Side-chain changes in a minibinder against a zinc ribbon domain-containing protein

The starting design was a 67-residue minibinder that laid two helices across a mostly helical surface of a zinc ribbon domain-containing protein from an Acidobacteriota bacterium. All structures and binding effects here were predicted by computation, and none was measured.

Target sequence: MRSAGVENRCPVCQARFRGARICSRCGADLEPLMLLAVKAWQLRQAARQALEAGNVERALGFAIEAQGIQGTDGGEALRLLGAWLKTVCGSSSCCSSPR

Starting binder: MSKEEMEELSEEDKKRLERIAKRYKKIISEDPGLSEEDIEEFESLMSAIIEEAIEEGEFLANFLEQL

The binder's first helix ran along target Trp41, Arg48, Leu51 and Glu52. Its second helix covered a hydrophobic patch around target Ala77, Leu81 and Trp84, passed target Arg44, and ended against the target's Phe17 to Arg21 loop. Both chains had a Glu52, so watch which is meant. Each mutant was made from, and compared with, the best design up to that point, which I call the parent sequence.

The first mutant combined Y24R and I27V in the first helix. Tyr24 had hydrogen-bonded to the backbone of target Leu51 and nestled among Leu51, Val56 and Leu85, while Ile27 touched target Cys95. The predicted effect on binding was strongly unfavorable. No reliable bound arrangement emerged, so there were no new contacts to inspect. A charge in that hydrophobic niche was a plausible cause, though the shorter valine may have contributed.

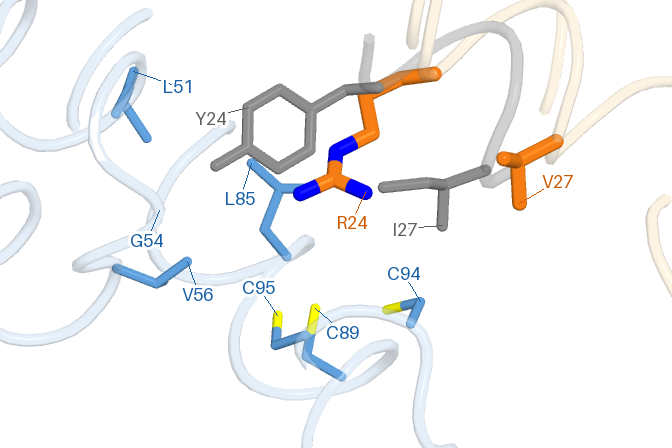
Y24R and I27V near target Leu51, Val56, Leu85 and Cys95, with old side chains gray, new ones orange and target residues blue. Each close-up shows one of several predicted models, with close polar atoms joined by dashes; a bond that most other predictions lack is treated as absent in the text.

Next came M6K, R23E and L64F. Met6 had rested on target Trp41, Arg23 had hydrogen-bonded to the backbone of target Glu52, and Leu64 had no consistent partner. This mutant's modelled binding was on par with the parent sequence. Lys6 lost its hold and Glu23 only grazed target Glu52, but Phe64 reached target Val38 and Trp41. Binder Asp13 also traded target Arg48 for Gln45. Gains and losses may have cancelled.

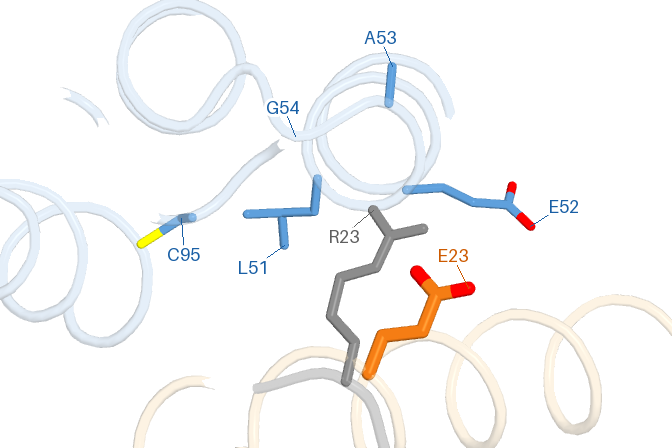
R23E beside target Leu51, Glu52 and Ala53.

R23F was then tried with D31N and Q66I. Arg23 had its backbone bond to target Glu52, the loop residue Asp31 brushed target Val88, and Gln66 hydrogen-bonded to the backbone of target Gly19 and Arg21. Predicted affinity declined steeply, and the binder could not be placed with confidence. Neither phenylalanine nor isoleucine can make side-chain hydrogen bonds, so the binder may have lost anchors at both ends of the interface.

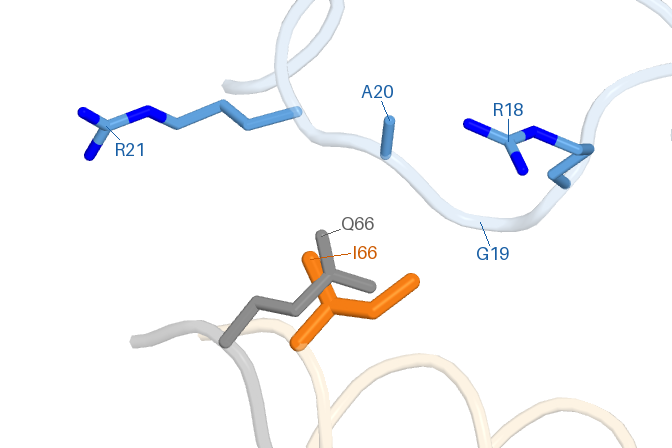
Q66I with the target loop from Arg18 to Arg21.

D13L, R19Y and E52S replaced binder residues that had formed salt bridges with target Arg48, Glu52 and Arg44, respectively. The computed verdict was essentially unchanged binding. Leu13 and Tyr19 found no lasting partners, Ser52 kept only target Gly74, and binder Met46 picked up target Leu81. These bridges seemed dispensable, perhaps because charged groups near water give up good solvation to pair with each other.

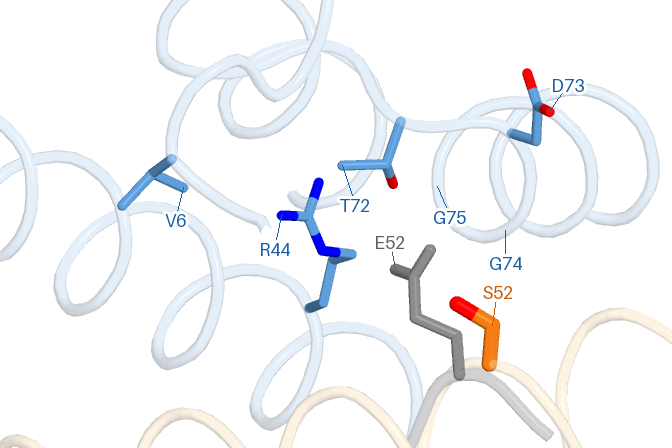
Binder E52S near target Arg44, Thr72 and Gly74.

Y24N and F63L exchanged two aromatic residues. Tyr24 had occupied the niche beside target Leu51, while Phe63 lay against target Gly19, Glu31, Met34, Leu35 and Val38. This mutant was expected to bind more weakly than the parent sequence. Asn24 scarcely reached target Leu85, and Leu63 touched target Phe17, Gly19 and Met34 but left Leu35 and Val38. Less hydrophobic burial was the likely cost, at either site or both.

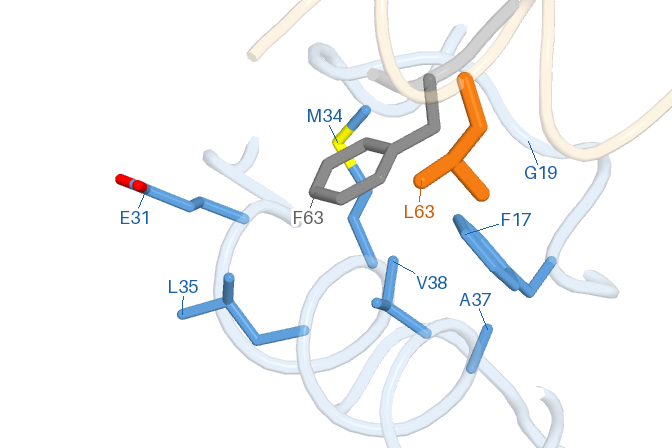
F63L among target Phe17, Gly19, Met34, Leu35 and Val38.

Another mutant paired D13E with F63W. Asp13 had bridged to target Arg48, and Phe63 had sat between target Gly19 and the helix bearing Met34. My read of the prediction was probably no real difference. Glu13 kept the bridge and touched target Gln45. Trp63 shifted toward the target loop, bonding to the Ala20 backbone, while binder Phe59 lost target Phe17 and Gly19. The bigger ring seemed to gain ground at its neighbor's expense.

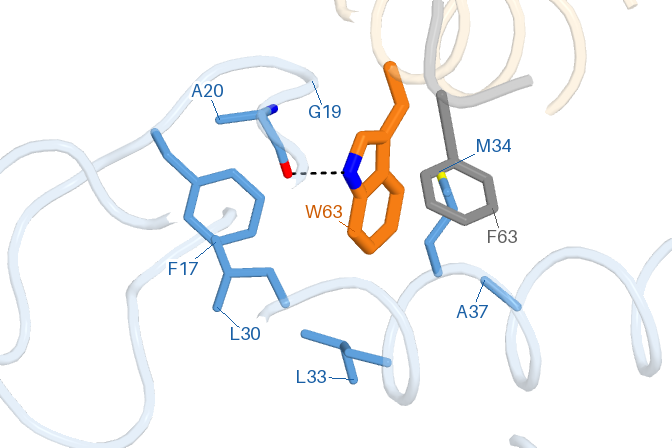
F63W beside target Phe17, Gly19, Ala20 and Met34.

R16H and I28V both fell in the first helix. Arg16 had stretched over target Arg48 and Gln49 to pair with Glu52, and Ile28 had leaned on target Trp84. The predicted effect on binding was negligible. His16 hydrogen-bonded to target Glu52 and Val28 still met Trp84, so each shorter side chain apparently preserved enough of the original role.

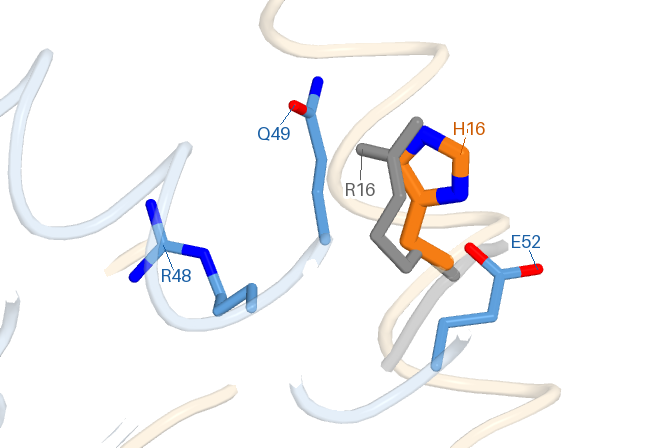
R16H opposite target Arg48, Gln49 and Glu52.

R19Q and E52Q swapped two charges for amides. Arg19 had paired with target Glu52, while binder Glu52 had bridged to target Arg44 and hydrogen-bonded to Thr72 and the backbone of Gly74 and Gly75. Modelled binding roughly matched the parent sequence. Gln19 disengaged, whereas Gln52 kept the bond to target Thr72 and contact with Gly74. This again suggested that neither charge was essential.

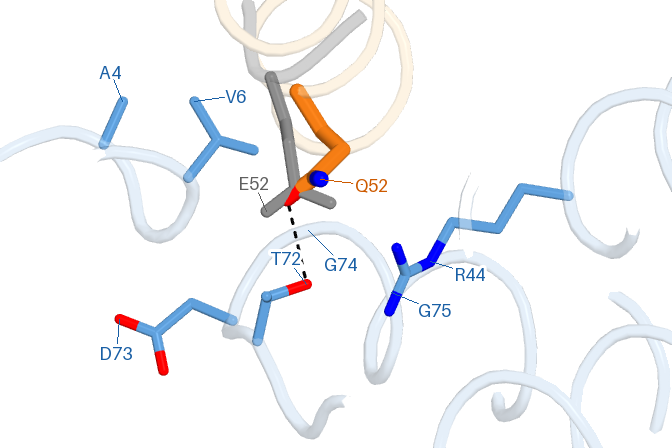
Binder E52Q with target Arg44, Thr72, Gly74 and Gly75.

R19N came with L45V. Besides the Arg19 bridge to target Glu52, this involved the packing of binder Leu45 against target Ala77, Leu80 and Leu81. Predicted affinity showed no real departure from the parent sequence, still the starting design. Asn19 hydrogen-bonded to target Glu52, and Val45 gave up Leu80 but held Ala77 and Leu81. A smaller hydrophobic residue seemed adequate there.

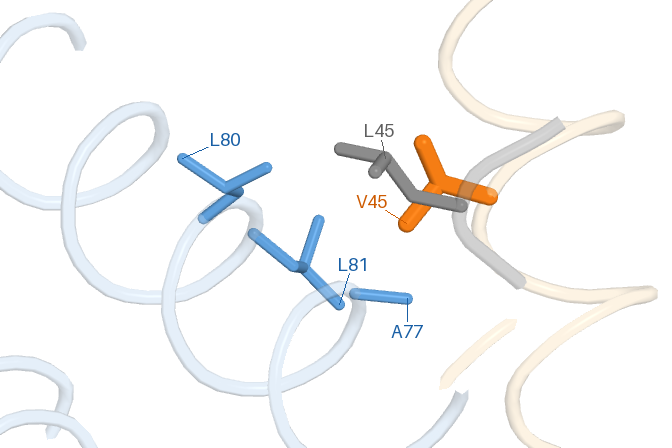
L45V against target Ala77, Leu80 and Leu81.

E56Q and F63Y both altered the second helix. Glu56 had touched target Trp41 and bridged to Arg44 and Arg48, while the Phe63 ring lay next to target Glu31 and Met34. The computed verdict was improved binding, and this mutant became the parent sequence. Gln56 exchanged its old contacts for a hydrogen bond to target Glu7. Tyr63 sat against target Gly19, Arg21, Met34 and Val38 and hydrogen-bonded to Glu31. A ring with a polar tip plausibly suited a hydrophobic site with an acidic rim, but neither substitution was tested alone.

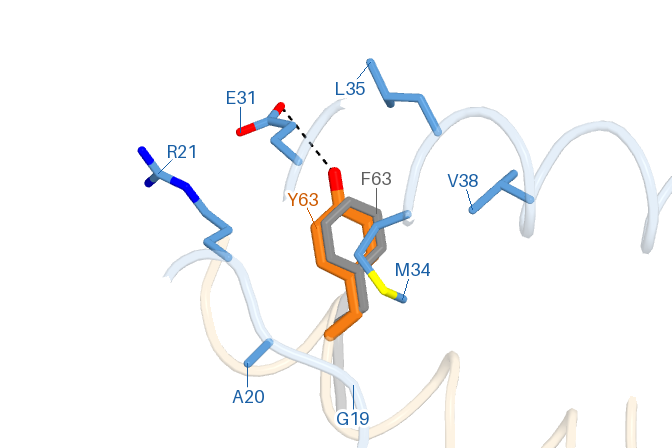
F63Y among target Gly19, Arg21, Glu31, Met34 and Val38.

On that background came D13L and F59N. Asp13 had paired with target Arg48, and Phe59 had nestled among target Glu7, Asn8, Phe17, Arg18, Gly19 and Met34. Weaker binding than the parent sequence was predicted. Leu13 still touched target Arg48, without the bridge, while Asn59 made only glancing contacts. Since D13L had been tolerated in another combination, I suspected the small polar residue at 59 more.

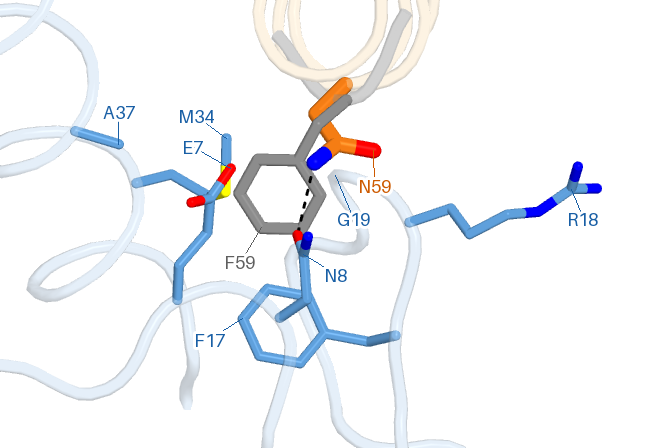
F59N near target Asn8, Phe17, Arg18, Gly19 and Met34.

R16L and F59V changed the same phenylalanine, along with the arginine that had lain across target Arg48, Gln49 and Glu52. I read this prediction as probably no change in affinity. Leu16 kept that packing without the salt bridge. Val59 touched only target Arg18, which also gained a bridge from binder Glu55. That bridge may have compensated, but the contacts did not clearly explain why so much packing could be spared.

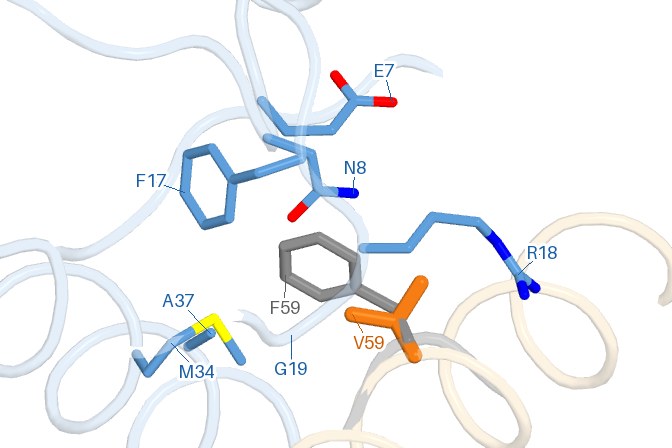
F59V with target Phe17, Arg18, Gly19 and Met34.

The following mutant carried R16Q, I20L and L67F. Arg16 had bridged to target Glu52, Ile20 had fitted against target Arg48, Leu51 and Glu52, and the terminal Leu67 had touched target Arg21. The predicted effect was unfavorable. Gln16 hydrogen-bonded to target Glu52 and Phe67 stayed on Arg21, but Leu20 lost target Arg48 and binder Tyr24 lost target Val56. Position 16 had accepted other residues, so the altered branching at 20 was a reasonable, unproven suspect.

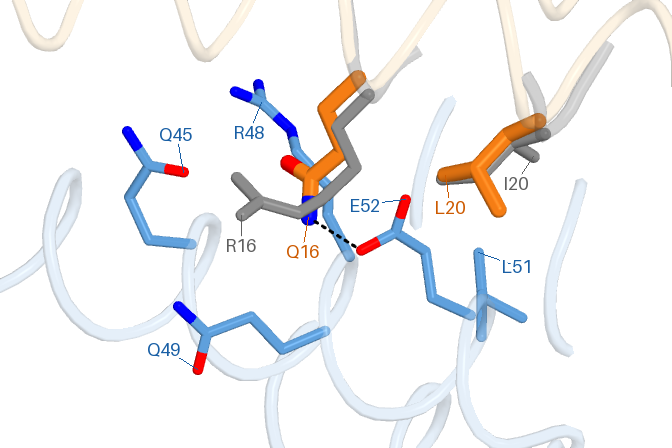
R16Q and I20L along target Arg48, Gln49, Leu51 and Glu52.

R16F, I20E and F59Y went in together. Arg16 and Ile20 had shared target Arg48 and Glu52, and Phe59 had lain against the loop around target Arg18. This mutant's modelled binding was far weaker than that of the parent sequence. Phe16 touched only target Glu52, Glu20 sat close to that same negative charge, and binder Tyr24 lost its packing against target Leu51 and Val56. Tyr59 kept much of the old packing and hydrogen-bonded to target Asn8. Repulsion and lost hydrophobic fit at 20 seemed the likeliest explanation.

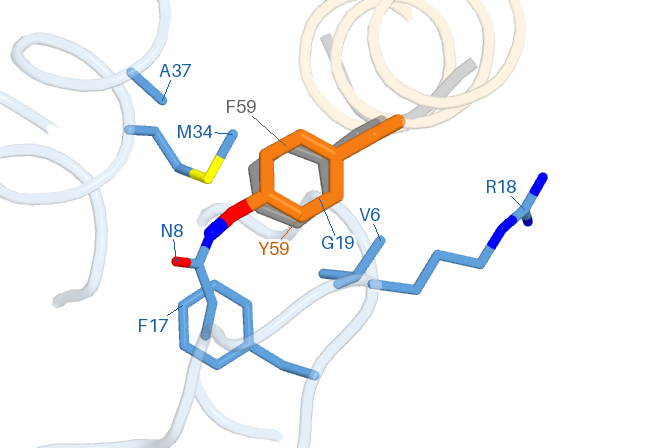
F59Y beside target Asn8, Arg18, Gly19 and Met34.

D13E, A48M and A53V each enlarged a side chain. Asp13 had paired with target Arg48, binder Ala48 had only skimmed target Gly74 and Ala77, and binder Ala53 had no regular contact. Predicted affinity improved, making this the new parent sequence. Glu13 kept the bridge, hydrogen-bonded to target Gln45 and reached Trp41. Met48 covered target Asp73 and Ala77, Val53 met target Trp41 and Arg48, and binder Gln56 settled on Trp41 too. Filling unused space probably helped, though the credit could not be divided.

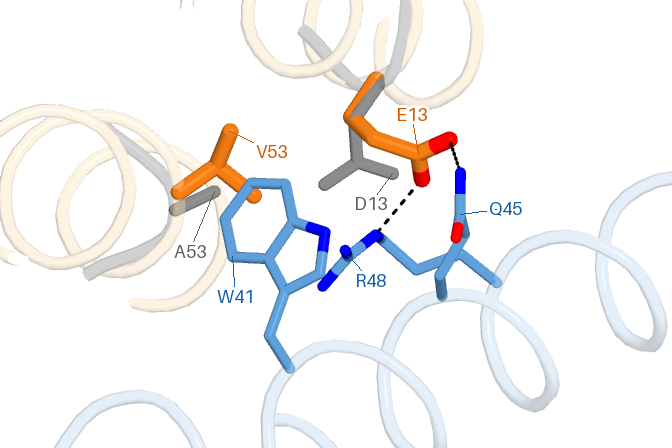
D13E and A53V around target Trp41, Gln45 and Arg48.

E7L, S10T and K26R followed in the first helix. Ser10 had brushed target Trp41, while binder Glu7 and Lys26 had no stable partners. The computed verdict was about the same binding. Thr10 still only skimmed target Trp41, and Leu7 and Arg26 stayed unengaged, presumably too peripheral to matter.

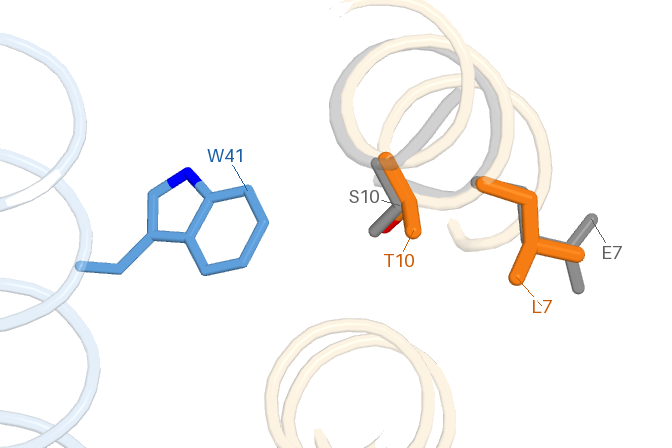
S10T and E7L shown with target Trp41.

V53D was paired with E58T. Val53 had rested against target Trp41 and Arg48, and Glu58 had lightly touched target Arg18. This mutant was expected to bind far more weakly than the parent sequence. Asp53 bridged to target Arg48 but left Trp41, and Thr58 held no contact. Binder Glu13 also lost its packing against target Trp41 and Arg48 and its bond to Gln45. The new bridge probably could not repay the cost of putting a carboxylate in a closely packed spot.

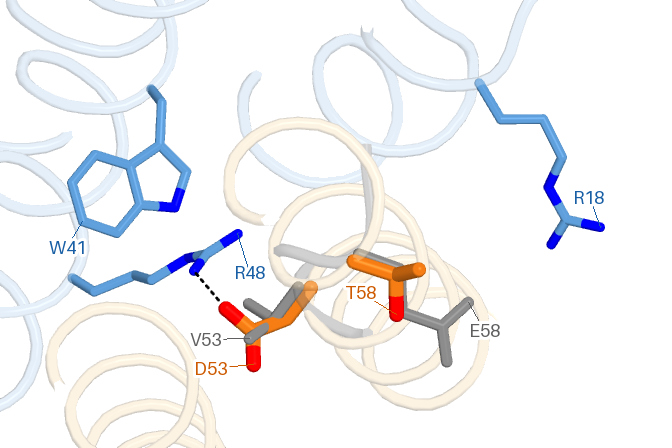
V53D and E58T with target Arg18, Trp41 and Arg48.

K26R returned with I27M and E52D. Lys26 had been free, Ile27 had grazed target Cys94, and binder Glu52 had engaged target Arg44, Thr72 and Gly74. My read of the model was probably no meaningful difference. Arg26 stayed free, Met27 found target Cys89, and Asp52 lost the Arg44 bridge while keeping target Thr72 and Gly74. Once more that bridge looked optional.

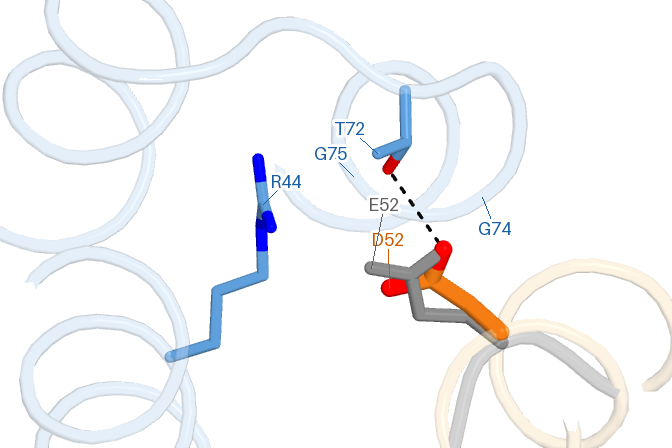
Binder E52D near target Arg44, Thr72 and Gly74.

E52H and Y63W were combined next. Binder Glu52 had bridged to target Arg44 and bonded to Thr72, while Tyr63 touched target Gly19, Arg21 and Met34. The predicted effect was unfavorable, so the parent sequence stayed. His52 kept the Thr72 bond and lay against Arg44 without a bridge, and Trp63 traded target Arg21 for Leu35 and Val38. Binder Met48, Val53 and Asn62 lost packing against target Asp73, Arg48 and Gly19, respectively. One or both bulkier rings may have nudged the second helix out of place.

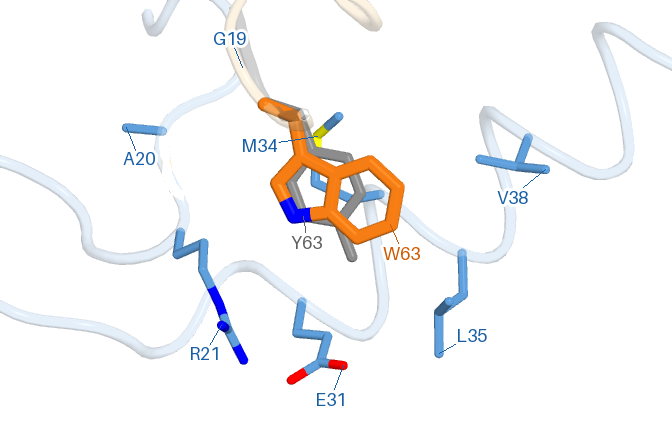
Y63W among target Gly19, Arg21, Met34, Leu35 and Val38.

The best design overall carried D13E, A48M, A53V, E56Q and F63Y. It was predicted to bind far better than the starting design, with a confidently modelled interface.

Final binder: MSKEEMEELSEEEKKRLERIAKRYKKIISEDPGLSEEDIEEFESLMSMIIEEVIEQGEFLANYLEQL

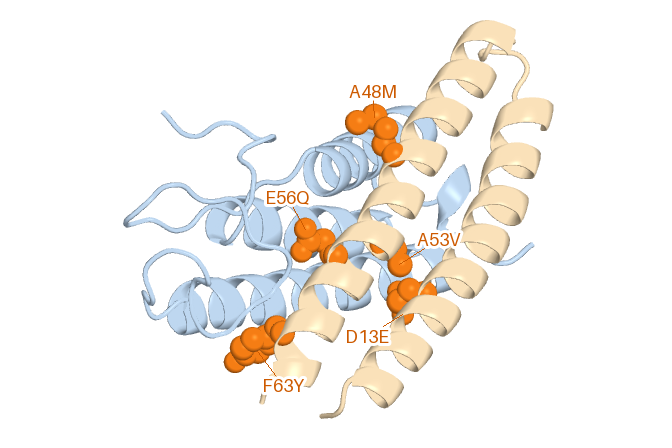
The whole final complex, with the target pale blue, the binder pale orange and the side chains that differ from the start as orange spheres.

Taken together, the predictions favored close hydrophobic fit along both helices, although every assignment was an inference from combined substitutions. In the first helix that meant Ile20 and Tyr24 around target Leu51. In the middle, they favored a long acidic residue at binder 13, a compact hydrophobic one at 53 and glutamine at 56, gathered around target Trp41, with Met48 reaching target Ala77. Binder Phe42, Leu45, Ile49 and Leu60 supplied further nonpolar packing, though only Leu45 among them was varied.

Near the target loop, the predictions favored a nonpolar residue at binder 59, tyrosine at 63 and a hydrogen-bonding glutamine at 66. The Tyr63 bond to target Glu31 did not persist in the final model, so it was no proven requirement. Binder positions 16, 19 and 52 could lose their salt bridges at little predicted cost. The changes to avoid were those that put a charge at binder 20, 24 or 53, swapped the rings at 24 or 59 for small polar residues, or removed the backbone-binding side chains at 23 and 66 together.